# Exploring a minibinder against serine acetyltransferase

The starting design is a 78-residue helical minibinder that lies against serine acetyltransferase from Bacillota. All structures, and all gains, losses and ties described here, are computed rather than measured.

Target sequence: MIPYQADIGEGTIIGYQGIGVVIHKRCVIGRNCHIAQNVTMGGTSDLYEVPILGDNVSVGAGANIIGAVHVGNNVKIGAGAVVIRDIPNNCIAVGVPARIIKKE

Starting design: SLSEKEEEKLGKELLENSAKKIKKMLKKVAEKSGDFDADEIFKIIFNQMKNILRANGLEQLKQYVAIMEKALEAELSQ

Folding the sequences together gives this model.
């Protein structure tokens, strides 16, 4: 379920025609991202802000990016990760809750 | 292939059983690492499980559950 209001950058691919993908209408996704199946990008009940992804972000299958979080450029989010905190540029984040594995 | 009614029954059973297991695993991870609200994260995951089952069916829920369980098992094995 991908609302037309979401700001999705050029070249971003939502795999498997968006099967199981839930993206909040206020989300921003940059350019050249890859969003796998069963990904959730949404807010929390107590915050207006929703996830914002930079450019060249790869989001693994079943990952959840939740709340007022900013994901930087050139980030890889592991399958099944639960991202509840900001992720700087050029990082890999995995796990529940997601933790940063620095890679450059 | 399974009838629509049989698939719905199996989906509800998978939803219930997997939710119990995931909730227990989330609580164990929270006790071990201690830096998040397991109940809040479970609510988010459970809502996604329900949405996937309703919108995409049993096989997609199976895939999501397997991915989540694997991620949680990896945390608990640390």

The binder's second and third helices form most of the interface. Its Ile41, Ile44 and Leu72 cover target Val82, Ile66 and Val96, while its Gln48 and Gln60 make hydrogen bonds around target Asn38. Each candidate is made from the parent, the best design so far, and its mutations are kept only if it improves on that parent.

## S33T

Binder Ser33, in a loop, grazes target Pro97. How does S33T rate as a change to predicted binding?

Result: Neutral, most likely. Thr33 makes no lasting contact. Binder Phe36 and Glu40 pick up target Ile84 and Thr44, without evident benefit.

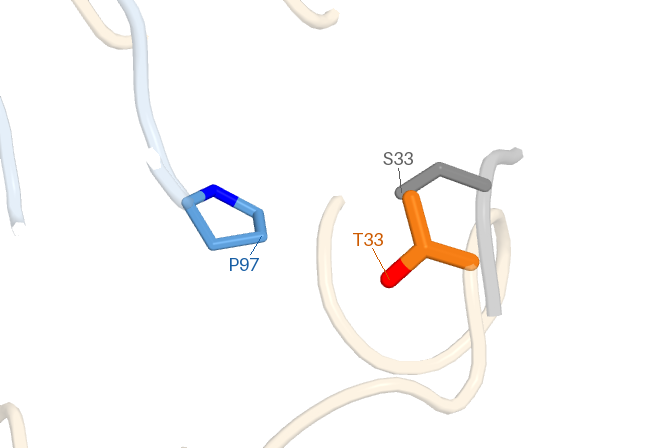
S33T near target Pro97, with the old side chain in gray, the new one in orange and target residues in blue. Here and below, any dashes link polar atoms that lie close in one sampled model; only those that persist from model to model count as bonds in the text.

## Q60G

Binder Gln60, in helix 3, rests on target Ile19 and hydrogen-bonds to Asn38. If the binder carried Q60G, would its predicted binding get stronger?

Result: No, it would stay about the same. Gly60 only brushes target Asn38, which suggests that the glutamine's contacts are dispensable.

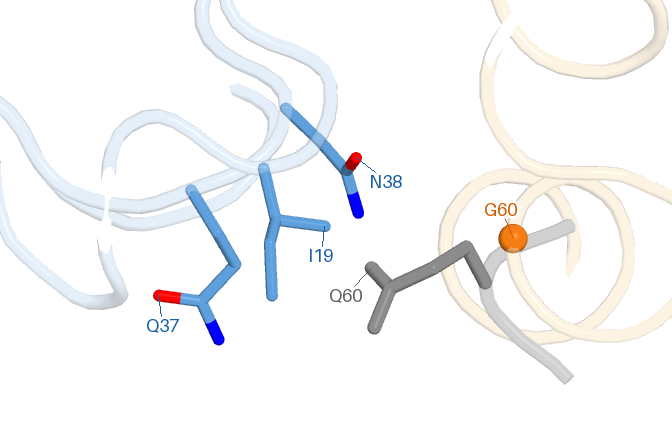
Q60G beside target Ile19, Gln37 and Asn38.

## V29L/Q48F

Binder Val29, in helix 1, just reaches target Val96. Binder Gln48, in helix 2, hydrogen-bonds to target Thr40 and the backbone of Gly20 and Asn38. Is V29L/Q48F predicted to improve on the parent?

Result: No, it is a step backward. Leu29 settles on target Val96 and Phe48 on target Thr40 and Asn64, while binder Met68 shifts from target Gly80 to Val82. A phenyl ring cannot replace glutamine's hydrogen bonds, a plausible cause, though neither mutation is tested alone.

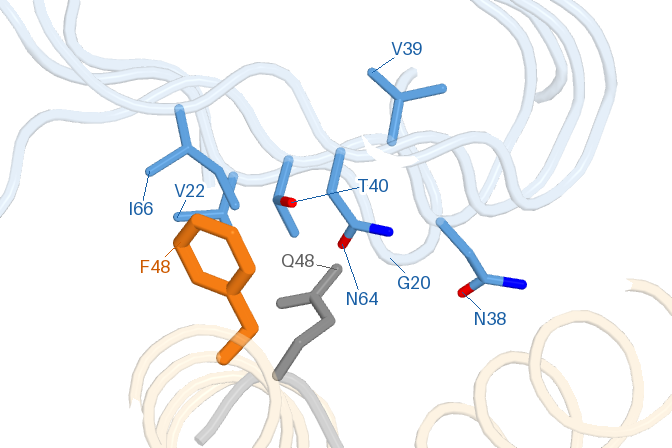
Q48F among target residues including Gly20, Asn38, Thr40 and Asn64.

## D35Q

Binder Asp35, in a loop, hydrogen-bonds through its backbone to target Arg85. Does predicted binding drop with D35Q?

Result: No, it holds steady. Gln35 keeps the backbone bond and adds side-chain hydrogen bonding and packing with the same arginine. Competition from water may limit what these additions are worth.

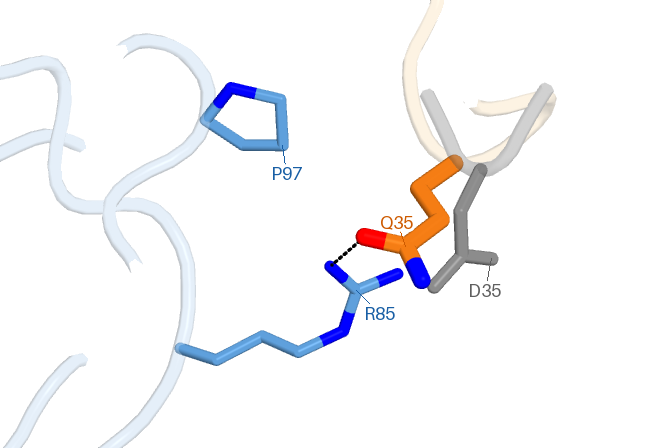
D35Q with target Arg85 and Pro97.

## I41L

Binder Ile41, in helix 2, sits against target Val82. For predicted binding, is I41L an upgrade or a downgrade?

Result: Neither; it is a sideways move. Leu41 covers the same valine, although binder Met68 loses touch with target Gly80. Either aliphatic shape seems to suit this nonpolar patch.

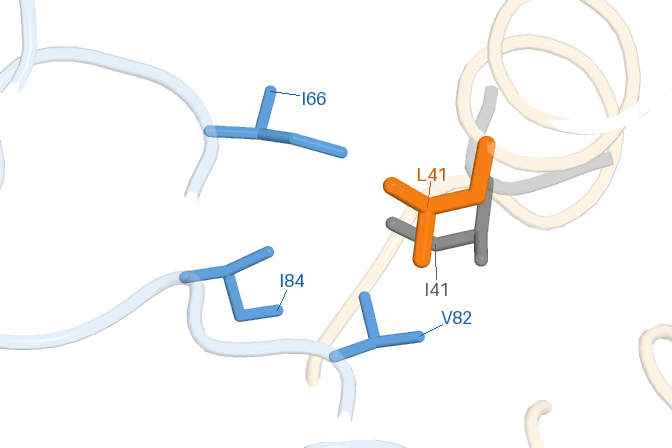
I41L facing target Ile66, Val82 and Ile84.

## E75L

Binder Glu75, in helix 3, lies against target Gly95 and Val96, hydrogen-bonds to that valine's backbone and forms a salt bridge with target Arg99. Is predicted binding preserved, improved or reduced following E75L?

Result: Reduced. This candidate cannot be placed reliably on the target, so there are no contacts to explain the loss. Leucine may simply suit the site poorly.

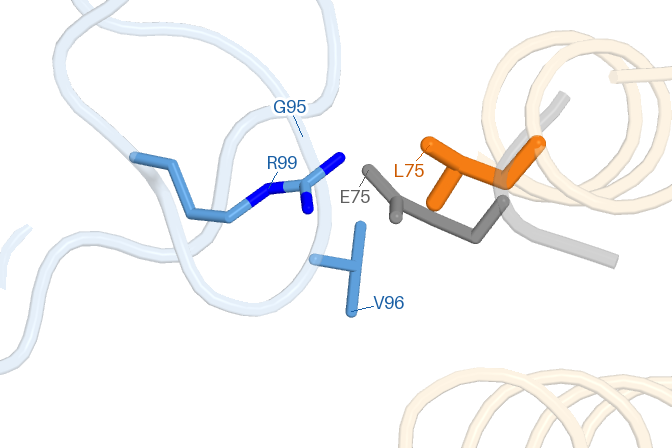
E75L near target Gly95, Val96 and Arg99.

## F36I

Binder Phe36, in a loop, leans on target Pro97. What is the expected effect of F36I on binding?

Result: Most likely neutral. Ile36 meets the same proline, so this contact apparently does not require an aromatic ring.

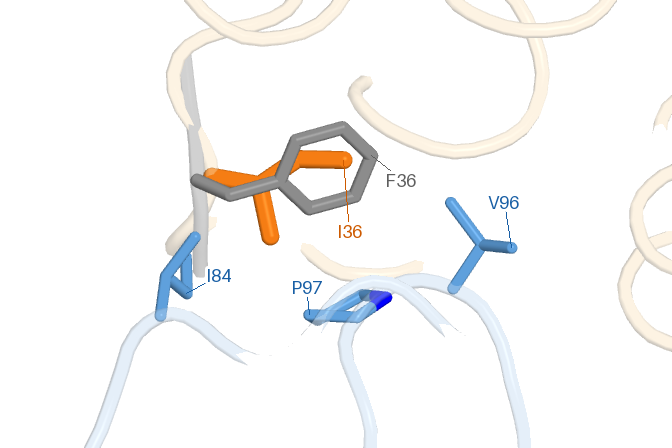
F36I with target Ile84, Val96 and Pro97.

## E75V/Q78K

Binder Glu75 pairs with target Arg99, which the binder's terminal Gln78 also skims. Would E75V/Q78K strengthen modelled binding?

Result: No, it would remain much the same. Val75 lightly touches target Gly95 and Val96, Lys78 finds no stable partner, and binder Phe36 gains target Ile84. The salt bridge thus appears nonessential, at least in this pairing. The contacts do not show why it fares better than E75L.

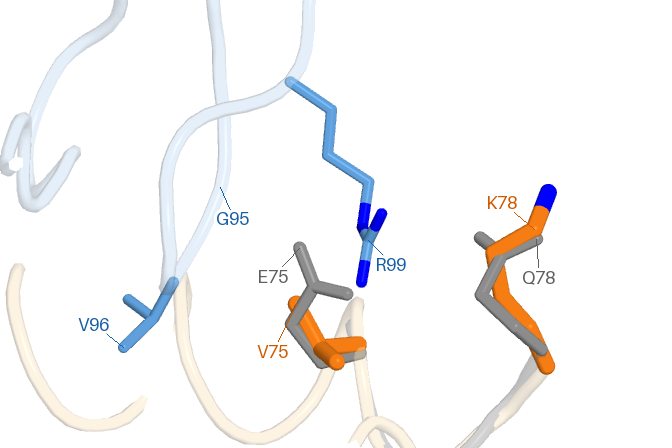
E75V/Q78K near target Gly95, Val96 and Arg99.

## Q60A

The parent's Gln60 contacts target Ile19 and Asn38. Is Q60A, which trims it to a methyl group, predicted to be an improvement?

Result: No, the two are roughly equal. Ala60 only grazes those residues, while binder Phe36 gains target Ile84 and binder Met68 leaves target Gly80. As with glycine, the long side chain seems to be little missed.

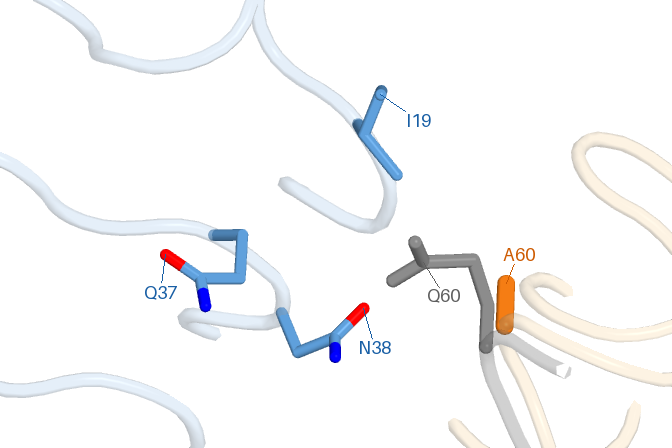
Q60A beside target Ile19, Gln37 and Asn38.

## V29F/I41P

Binder Val29 has a glancing contact with target Val96, and binder Ile41 covers target Val82. Does computed binding fall with V29F/I41P?

Result: Yes, it falls sharply, and no trustworthy bound arrangement emerges. Proline lacks the backbone NH that a helix relies on and may distort helix 2. The bulky phenylalanine could also contribute, and the two effects cannot be separated.

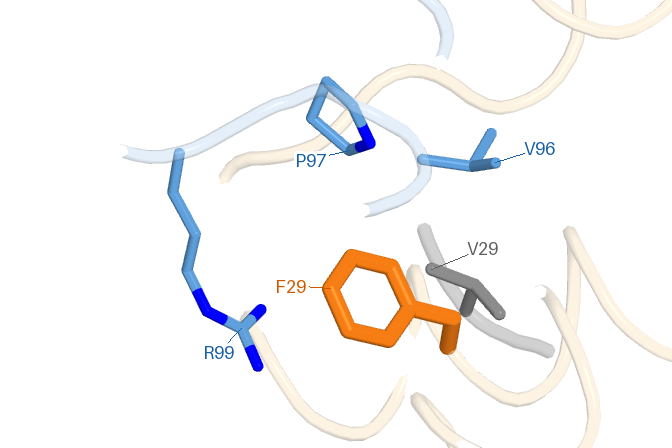
V29F near target Val96, Pro97 and Arg99.

## D39K

Binder Asp39, in helix 2, has no persistent contact with the target. Is the charge reversal D39K a predicted upgrade or downgrade?

Result: Neither. Lys39 does not engage the target either, which probably explains why its charge matters so little.

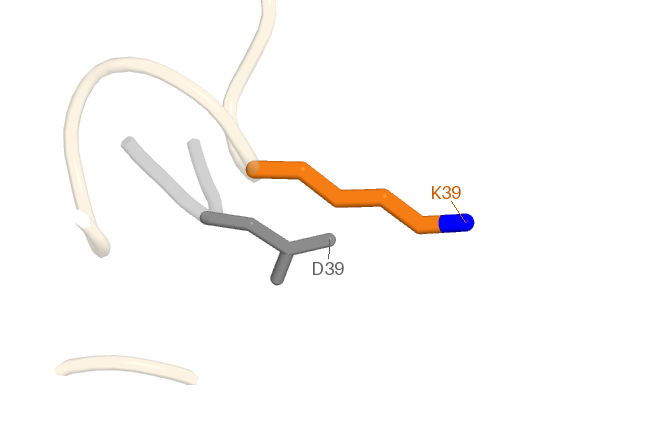
D39K, with no target residue near enough to draw.

## D35E

Binder Asp35 holds target Arg85 through a backbone hydrogen bond. Does D35E preserve, improve or reduce expected binding?

Result: It preserves it. The longer Glu35 trades that bond for a salt bridge with target Arg85 and packing against Pro97, apparently an even exchange.

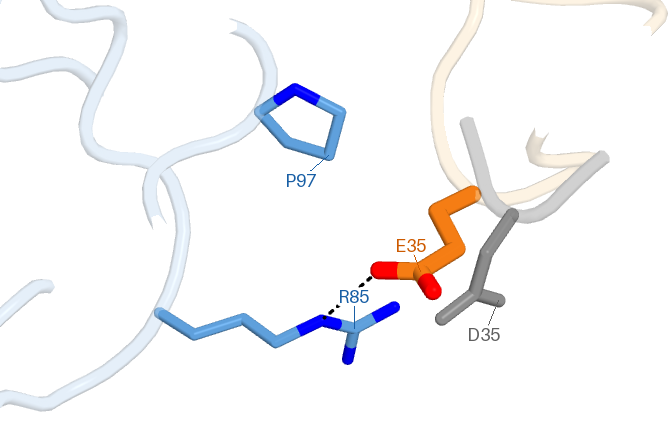
D35E with target Arg85 and Pro97.

## I67V/E75L

In helix 3, binder Ile67 covers target Ala61 and Ala79, and binder Glu75 engages target Gly95, Val96 and Arg99. How does I67V/E75L rate for predicted binding?

Result: Harmful, most likely. Val67 reaches only target Ala79, Leu75 rests on target Gly95 and Val96 without polar bonds, and binder Ala71 loses target Gly80. Since E75L is unfavorable alone, it may account for the decline, leaving the role of I67V uncertain.

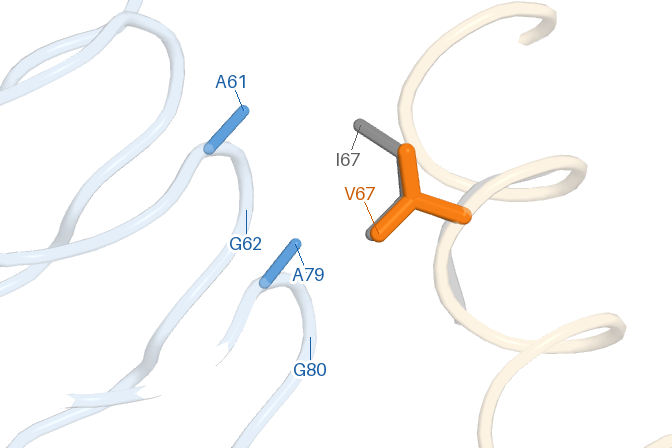
I67V facing target Ala61, Gly62, Ala79 and Gly80.

## M68K

Binder Met68, in helix 3, lies against target Gly80. If the binder carried M68K, would it be expected to bind more strongly?

Result: Yes, predicted binding gets stronger, and this candidate becomes the parent. Lys68 hydrogen-bonds to target Asn64 and the backbone of Gly62 and Gly80. Its ammonium group probably satisfies backbone carbonyls as methionine cannot. The gain comes even though binder Gln60 leaves target Ile19 and binder Tyr64 loses its hydrogen bond to target Asn64.

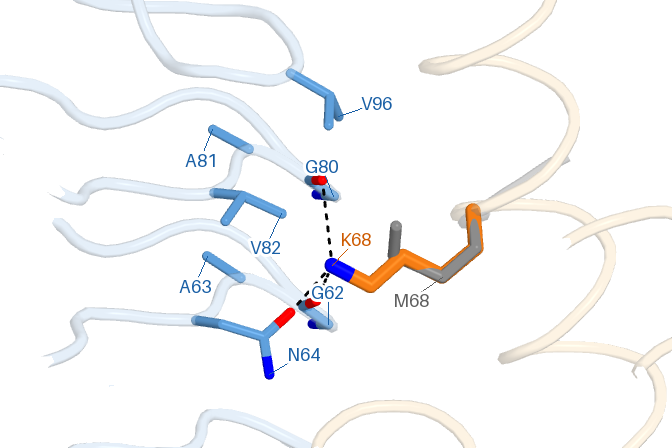
M68K among target residues including Gly62, Asn64 and Gly80.

## F36H/E40K

In the new parent, loop residue Phe36 touches target Val96 and Pro97, and Glu40 of helix 2 touches target Thr44. Is F36H/E40K predicted to do better?

Result: No, it is roughly equal. Neither new side chain keeps a steady contact. However, binder Asp37 meets target Ile84 and forms a salt bridge with Arg85, and binder Ile41 reaches target Pro97, which may compensate.

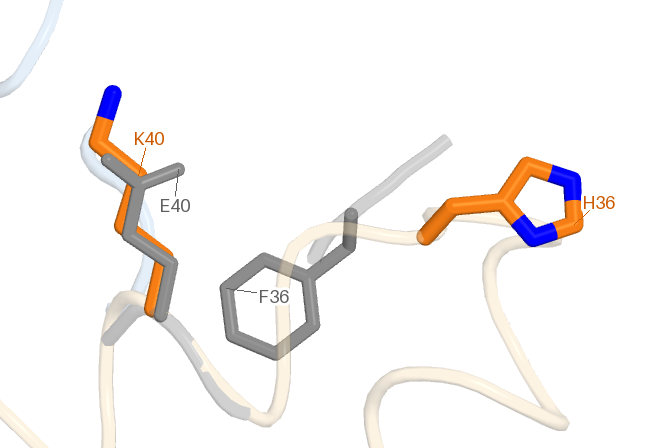
F36H/E40K, with the old binder overlaid on the new pose and no target residue near enough to draw.

## L58I

Binder Leu58, in helix 3, makes no regular contact with the target. Does L58I lower predicted binding?

Result: No, it holds steady. Ile58 also stays off the target, and binder Asp35 gains packing against target Arg85. A conservative swap outside the interface probably changes little.

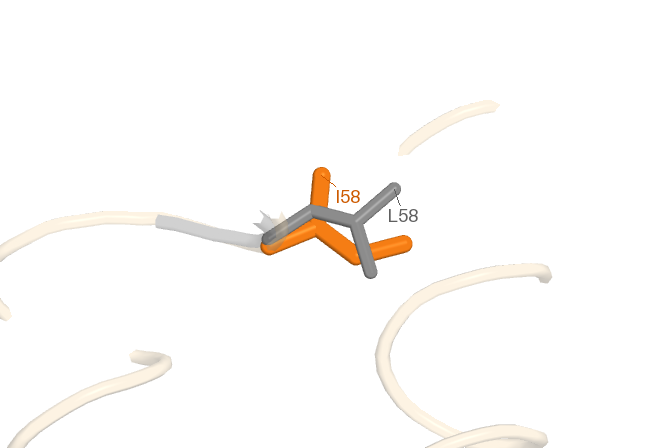
L58I, with no target residue close enough to show.

## F46L/Y64L

Binder Phe46, in helix 2, has no lasting target contact, while binder Tyr64, in helix 3, rests on target Asn38 and Gly62. Is F46L/Y64L an upgrade or a downgrade for modelled binding?

Result: A large upgrade, and both mutations are kept. Leu46 stays off the target and Leu64 sits on target Gly62. Binder Ile41 gains target Ile84, and binder Ile44 gains target Asn64 and Val82. Meanwhile, binder Gln48 loses its bond to target Gly20, and binder Glu75 its packing on target Val96. The smaller side chains may let helix 2 settle more snugly, but neither mutation can be credited alone.

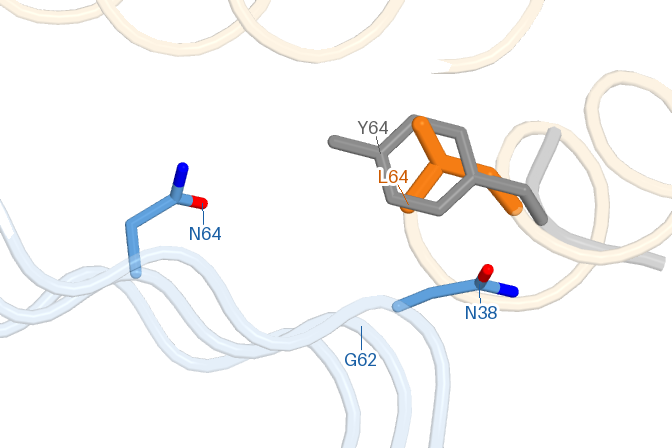
Y64L with target Asn38, Gly62 and Asn64.

## What does this target want from a binder?

The best design overall is F46L/Y64L/M68K, predicted to bind far better than the start, with a confidently modelled interface.

Final design: SLSEKEEEKLGKELLENSAKKIKKMLKKVAEKSGDFDADEIFKIILNQMKNILRANGLEQLKQLVAIKEKALEAELSQ

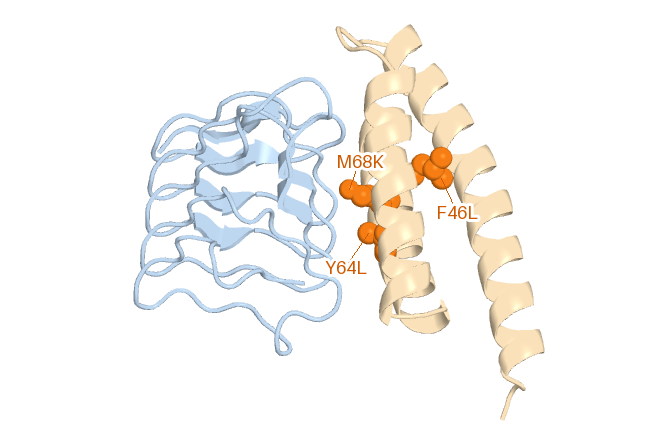
The final complex, with the target in pale blue, the binder in pale orange and the side chains changed by F46L/Y64L/M68K as orange spheres.

The predictions favor hydrogen-bond donors aimed at the target's loop backbones. Lysine at binder position 68 is the clearest case, reaching target Gly62 and Gly80 as well as Asn64. Binder Gln48 complements it, bonding in the final design to target Asn38, Gly62 and Asn64.

Around these polar contacts, they favor nonpolar packing. Binder Ile41, Ile44 and Ile45 cover the patch formed by target Ile66, Val82 and Ile84. Binder Ile67 lies on target Ala61 and Ala79, and binder Leu72 and Phe36 on target Val96 and Pro97. Leucines at binder positions 46 and 64 are favored as a pair, while positions 33, 35, 36, 39, 58 and 60 tolerate the substitutions tried without benefit.

The predictions argue against leucine at binder position 75. They also caution against an aromatic ring in place of binder Gln48 and proline within helix 2, although each of these is seen only alongside a mutation at position 29.